Minibinder edits against a bacterial universal stress protein

Target, a bacterial universal stress protein or one domain of it: MHDVRHILVPVDLQQHTERLVEFALRIADKLGAQVTIAHVVEEVEYRSDYDSASFEEFEARIRAEAERKMAAVLKQCPRSSPQCTGTLLFGRAADCIVAFARDNAVDMIIMATHGAKGIEKILLGSVADRVLKRAHCPTLVFNPYRGEQGYQVTLNPENSR

Starting binder, 63 residues: MAISLEDARELAERIIAALRSMGDYKVEVREERREGDRLYVRLTAEDLEFIILIPLVKVIERR

The two are predicted to dock like this:
Amino acid sequence: MHDVRHILVPVDLQQHTERLVEFALRIADKLGAQVTIAHVVEEVEYRSDYDSASFEEFEARIRAEAERKMAAVLKQCPRSSPQCTGTLLFGRAADCIVAFARDNAVDMIIMATHGAKGIEKILLGSVADRVLKRAHCPTLVFNPYRGEQGYQVTLNPENSR
Amino acid sequence: MAISLEDARELAERIIAALRSMGDYKVEVREERREGDRLYVRLTAEDLEFIILIPLVKVIERR
Repeated sequence: MHDVRHILVPVDLQQHTERLVEFALRIADKLGAQVTIAHVVEEVEYRSDYDSASFEEFEARIRAEAERKMAAVLKQCPRSSPQCTGTLLFGRAADCIVAFARDNAVDMIIMATHGAKGIEKILLGSVADRVLKRAHCPTLVFNPYRGEQGYQVTLNPENSR
Repeated sequence: MAISLEDARELAERIIAALRSMGDYKVEVREERREGDRLYVRLTAEDLEFIILIPLVKVIERR
């Protein structure tokens, strides 16, 4: 008996985030689940400590920008159901996502395979691959690009040795 | 957390049913296979593609 009551939706806050969230909310509504939308603010390289006051100001700007983008995304959340909240996490993306899912009784993860950020490199693909290797709950991967243009699931099943 | 193959198929069917009940998606199952320790299901709906990956666990006593 595996009920889906809590869906985690990791987002990169880029151009496909709205589509991913809309899809996730509709699925959550049909499954009777609540939704947490999460964005991981990744660690900044610690190359220079010459001015801690400037570093704190830089970190505050990054946090404030992520908060503003998250607030814009949360405008898609319905007023009553499914219940939908947003959170920022800080650290390495895959680690944060897996830990959050474990610590908060997440029953399912919904992720996108393509971020449209710049040449849509492997950013979210790398994170998705690492999450899928480590998550112990079901994951639904949404390809917002096109069904016919081809799959762009960057999963690497050959790495499961 | 991880589930048996039978439970994984039931969960995949619930997700597919949810997609179909949204009304706007003509969902087609394109592929379903066991991929190592995971159930893999690929779906399409017009110009959208979905992949469901469900981890399978053998037994709880593995630890």

The site centred on a target strand, Thr139 to Asn143, which paired with the binder's third strand. Beside it, the binder's first helix lay across a largely hydrophobic patch formed by target Phe23, Ile27, Leu31 and Met108. All structures and binding effects here were computed, not measured. Each mutant was made from, and compared with, the best design up to that point, called the parent sequence.

Mutant 1. With Ser21→Ala, computed binding went up. Both side chains rested against target Lys30 from the binder's helix, and binder Tyr25 now also reached target Phe23. Alanine favors helices more than serine does, which may explain the gain. This became the parent sequence.

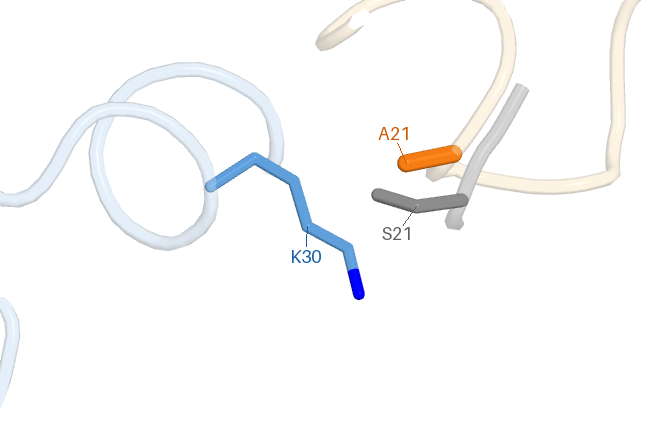
Ser21→Ala beside target Lys30, with the old side chain gray, the new one orange and target residues blue. Throughout, dashed lines are the polar contacts of just the one model drawn; the description keeps to bonds found in a majority of the models.

Mutant 2. Glu49→Lys with Ile54→Leu was inferior by the score. Both edits lay in the binder's third strand. The charge reversal traded contact with target Ile122 for Val153, while Leu54 stayed on target Pro138. Either edit could have been responsible.

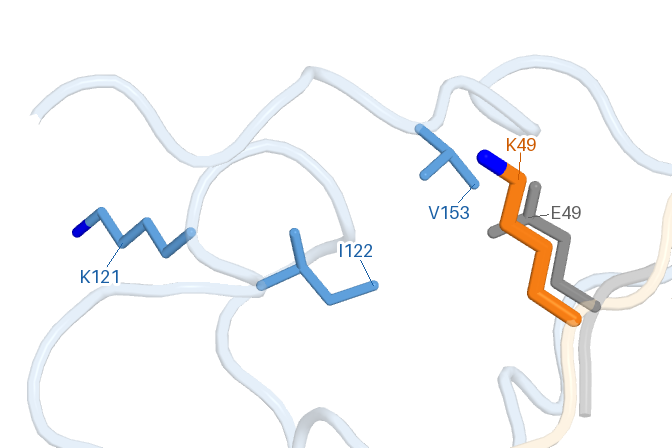
Glu49→Lys with target Lys121, Ile122 and Val153.

Mutant 3. Phe50→Trp lowered computed binding. The larger ring kept the third strand's contacts with target Phe23, Leu140 and Phe142 and added Ile27. However, binder Leu19 lost target Phe23, and binder Asp24 lost its salt bridge to target Arg26, suggesting that the extra bulk displaced the helix.

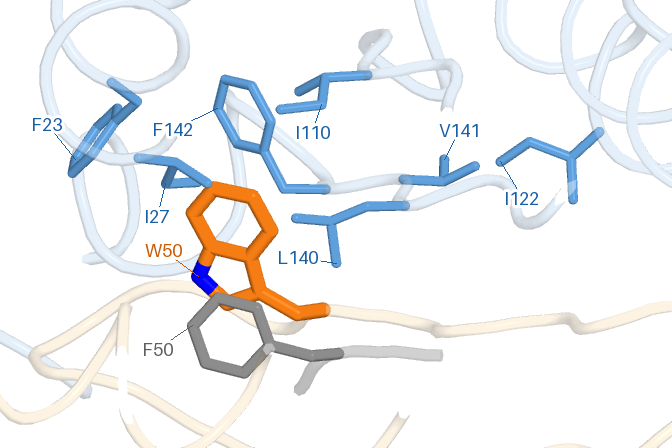
Phe50→Trp among target Phe23, Ile27, Leu140 and Phe142.

Mutant 4. Met22→Ile with Phe50→Leu left computed binding about level, and the parent sequence stayed. At the helix end, Ile22 exchanged target Phe23 for Lys30 and lost a backbone hydrogen bond to Arg26. Leu50 lost target Leu140 but held Phe23 and Phe142, perhaps preserving enough hydrophobic cover.

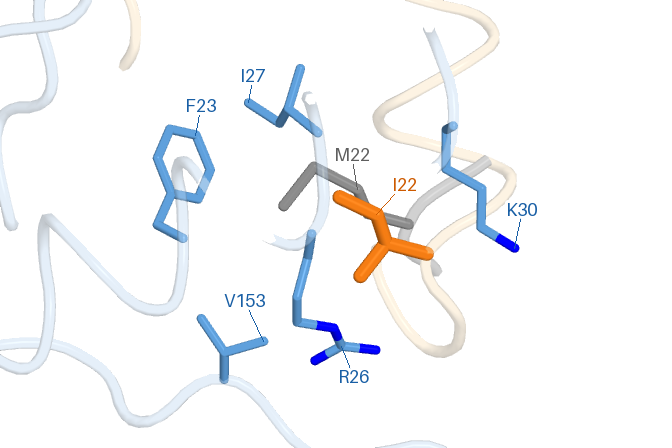
Met22→Ile near target Phe23, Arg26, Ile27 and Lys30.

Mutant 5. After Pro55→Val, computed binding fell sharply. Proline had sat at the end of the paired strand against target His136, Cys137 and Pro138, whereas valine met only Leu132. The rigid ring probably set a backbone shape suited to this target loop.

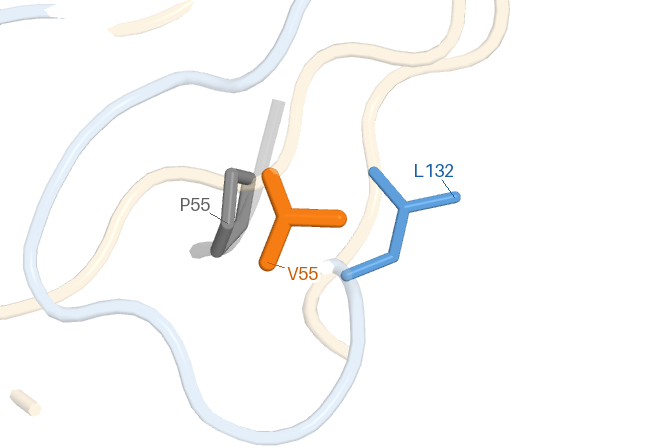
Pro55→Val near target Leu132, with the old binder laid onto the new pose.

Mutant 6. Asp7→Leu with Leu53→Val was superior by the score. In the helix, Asp7 had only grazed target Met1, while leucine settled against His2. Val53 retained the contact with target Leu132 and the backbone pairing with Thr139. Added nonpolar contact or valine's preference for strands may have helped. Both edits were carried forward.

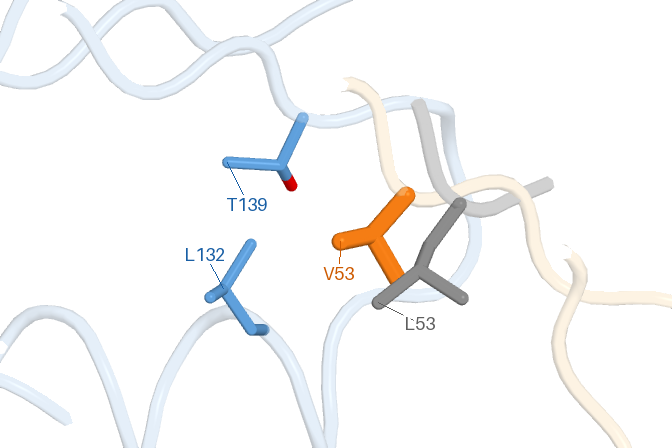
Leu53→Val with target Leu132 and Thr139.

Mutant 7. Leu48→Asp with Ile51→Leu raised computed binding, and both joined the parent sequence. In the third strand, Asp48 still touched target Phe142, and Leu51 kept its backbone pairing with Val141 but left Ile122. Nearby, binder Glu49 moved from target Ile122 to Gly118 and hydrogen-bonded to the Ile119 backbone. That rearrangement may account for the gain, though neither edit was tested alone.

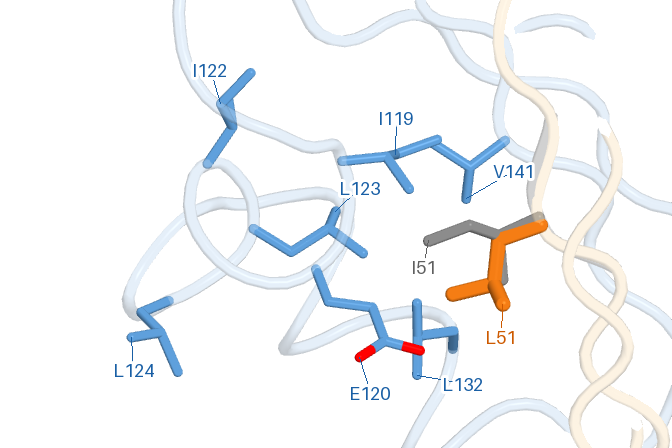
Ile51→Leu with target Ile119, Ile122 and Val141.

Mutant 8. Computed binding went down with Ile54→Met. Both residues lay against target Pro138, so the contacts did not explain the loss. Isoleucine, branched close to the backbone, may brace the strand better than flexible methionine.

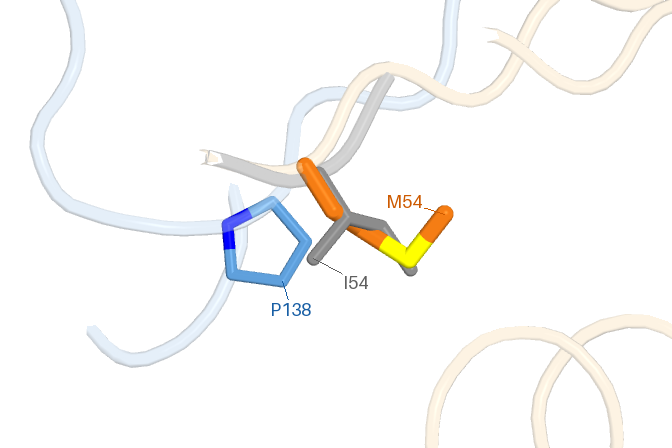
Ile54→Met against target Pro138.

Mutant 9. Ile3→Val with Ile54→Asn was far inferior by the score. Near the binder's N terminus, Val3 lost a marginal contact with target His2. Asn54 put a polar amide against nonpolar target Pro138, and binder Glu49 lost a hydrogen bond to target Asn143. Given mutant 8, position 54 was the likelier cause.

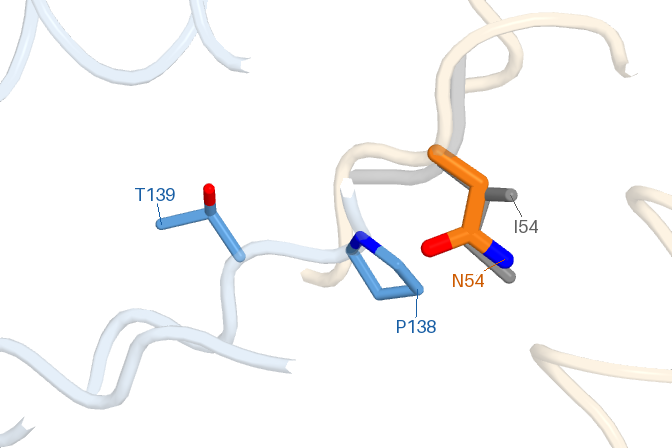
Ile54→Asn beside target Pro138 and Thr139.

Mutant 10. Glu46→Asn with Phe50→Leu made little difference to the score, and neither was kept. Binder loop residue 46 gave up only a faint contact with target Arg146. Leu50 reached target Phe23, Leu140 and Phe142 just as phenylalanine had, suggesting that an aromatic ring was not essential.

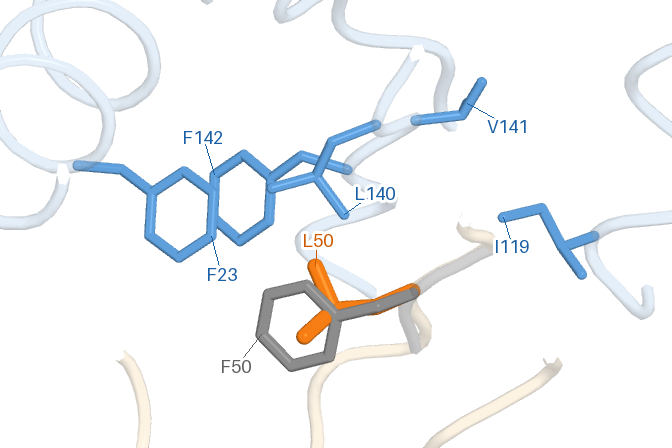
Phe50→Leu among target Phe23, Leu140 and Phe142.

Mutant 11. Ala18→His with Glu31→Val sent computed binding steeply down. Val31, in the first strand, removed a like-charge approach to target Glu120. In the helix, His18 touched target Lys30 as well as Leu31, but binder Leu19, Ala21 and Asp24 lost their contacts with target Ile27, Lys30 and Arg26, respectively. The ring plausibly wedged the helices apart.

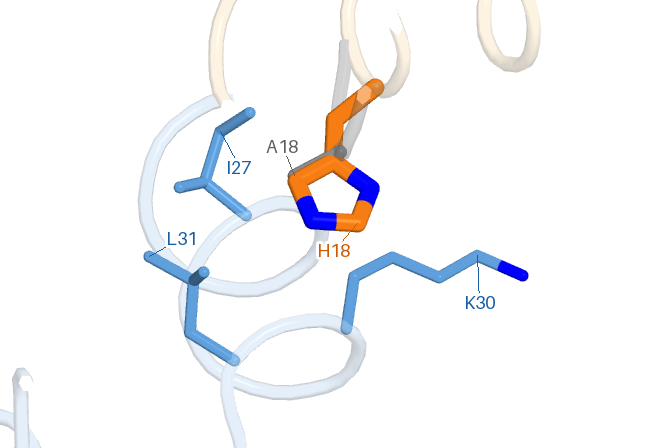
Ala18→His facing target Ile27, Lys30 and Leu31.

Mutant 12. The score held roughly steady with Leu19→Met and Asp47→Ser, so the parent sequence stood. Met19, similarly hydrophobic, covered target Phe23 and Ile27 as leucine had. In the binder loop, Ser47 replaced contact with target Gly147 with glancing approaches along Asn143 to Gly147.

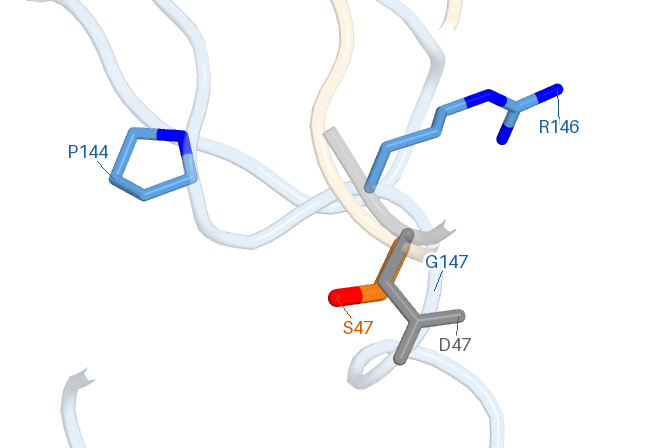
Asp47→Ser near target Pro144, Arg146 and Gly147.

Mutant 13. Ala18→Trp with Thr44→Trp was much inferior by the score. Trp44, in the second strand, only brushed target Arg146. Trp18 reached target Ile27 in addition to Leu31, but the same neighboring contacts vanished as in mutant 11. The repeated pattern pointed to crowding at position 18, although both mutants carried a second edit.

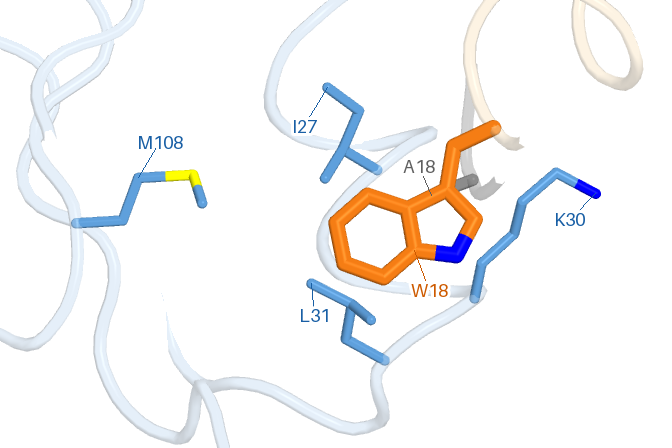
Ala18→Trp with target Ile27, Lys30, Leu31 and Met108.

Mutant 14. Glu10→Asp left computed binding essentially unchanged and was not adopted. This helix position went from no stable contact to skimming target Met1, so shortening the acid probably had little to disturb.

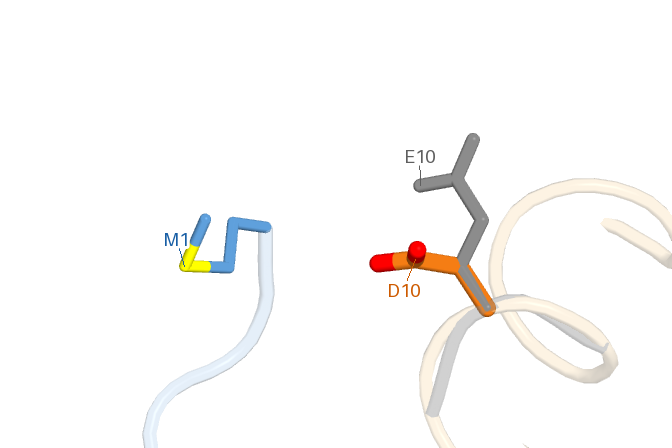
Glu10→Asp near target Met1.

Mutant 15. Arg14→Lys scored on a par with the parent sequence, which was retained. From the helix, lysine maintained the salt bridge to target Asp3, lost the hydrogen bond to the His2 backbone and touched Leu31. Either positive side chain appeared adequate.

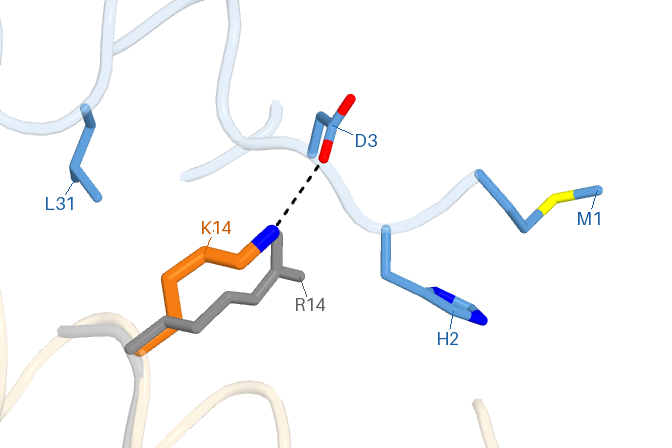
Arg14→Lys with target His2, Asp3 and Leu31.

Mutant 16. With Glu46→Asp and Glu49→Asp, computed binding dropped. Position 46 remained at the fringe of target Arg146. Asp49 kept its backbone pairing with target Asn143, but lost glutamate's other hydrogen bonds, to Ile119 and Asn143, and its packing against Gly118, Ile119 and Arg146. The shorter side chain probably could not reach them.

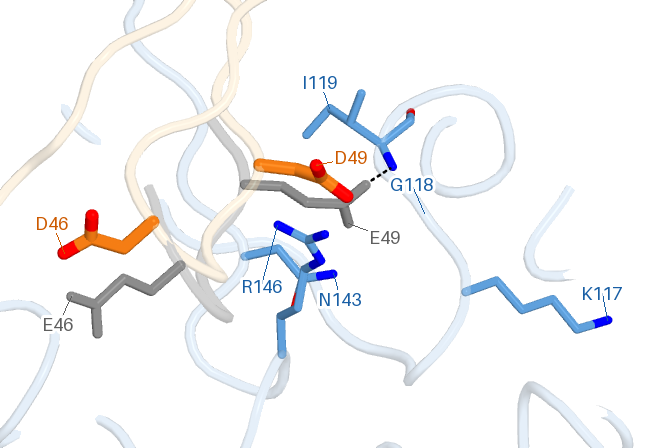
Glu49→Asp and Glu46→Asp near target Gly118, Ile119, Asn143 and Arg146.

Mutant 17. Leu19→Ile had no clear effect on computed binding and was not kept. This helix residue switched from target Phe23 and Ile27 to Leu140, still on hydrophobic ground. Binder Glu46 and Asp47 gained salt bridges to target Arg146 and Lys117, without a net benefit.

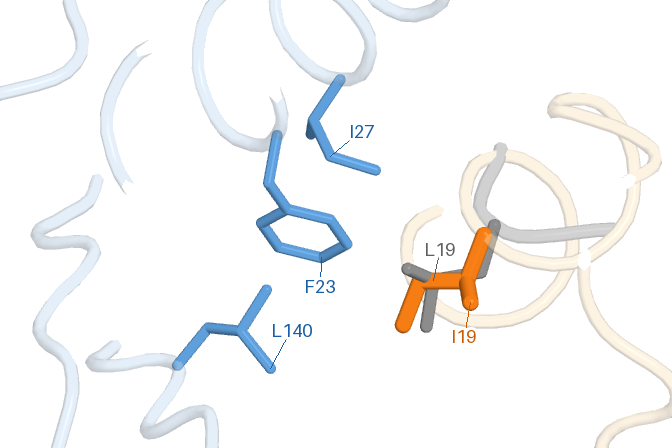
Leu19→Ile among target Phe23, Ile27 and Leu140.

Mutant 18. Tyr40→Val with Pro55→Tyr cut computed binding severely. Val40, in the second strand, lost slight contacts with target Leu132 and Lys133. Tyr55 left target His136 and Cys137 to hydrogen-bond to the Leu132 and Lys133 backbone, while binder Arg38 lost its hold on target Lys133 and Ala135. As in mutant 5, losing proline was the likely problem.

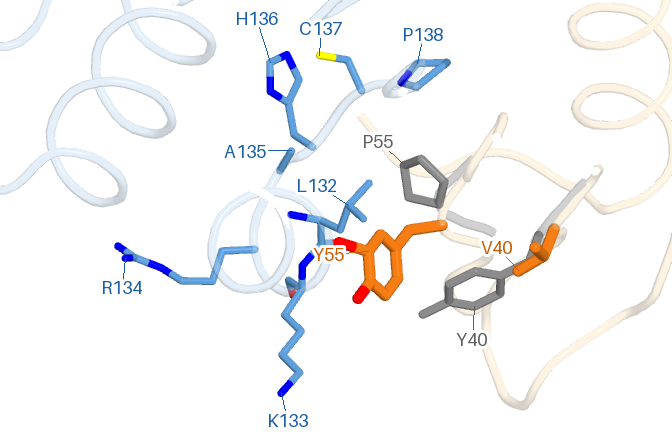
Pro55→Tyr and Tyr40→Val beside target Leu132 to Pro138.

Mutant 19. Met22→Ile with Arg33→Tyr was about even by the score, leaving the parent sequence in place. Ile22 kept methionine's helix contacts and added target Lys30. Tyr33, in the first strand, gave up a salt bridge to target Glu120, and binder Asp24 lost its bridge to target Arg26. These losses were apparently minor or offset.

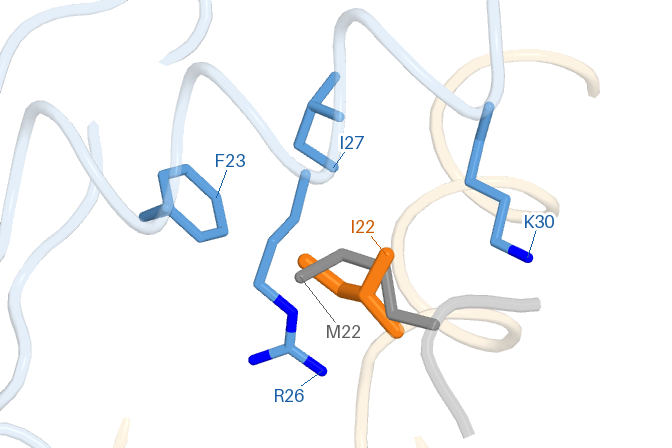
Met22→Ile with target Phe23, Arg26, Ile27 and Lys30.

The best design was mutant 7, which carried Asp7→Leu, Ser21→Ala, Leu48→Asp, Ile51→Leu and Leu53→Val. Its computed binding was far above that of the starting binder, and its interface was predicted with confidence.

Final binder: MAISLELARELAERIIAALRAMGDYKVEVREERREGDRLYVRLTAEDDEFLIVIPLVKVIERR

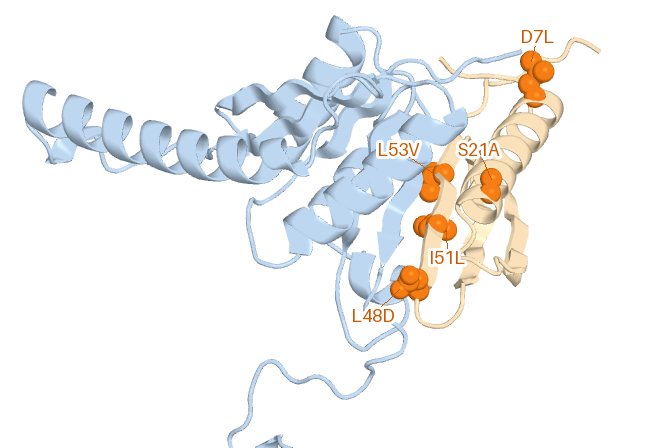
The final complex, with the target pale blue, the binder pale orange and side chains that differ from the start as orange spheres.

Overall, the predictions favored a binder strand paired with target Thr139, Val141 and Asn143 through positions 53, 51 and 49. Along it, they favored glutamate at 49 to reach target Ile119 and Asn143, phenylalanine or leucine at 50 against target Phe23 and Phe142, isoleucine at 54 on target Pro138, and proline at 55 beside target His136 and Cys137. On the helix, they favored alanine at 18 and 21 facing target Leu31 and Lys30, medium-sized hydrophobic residues at 19 and 22, and a positive charge at 14 for target Asp3. Leu7 with Val53, and Asp48 with Leu51, were supported only as pairs.

The changes to avoid, by the same predictions, were bulky rings at 18, tryptophan at 50, replacing Ile54 or Pro55, and probably shortening Glu49 or reversing its charge. A larger side chain that gained contacts of its own often did so as its neighbors lost theirs.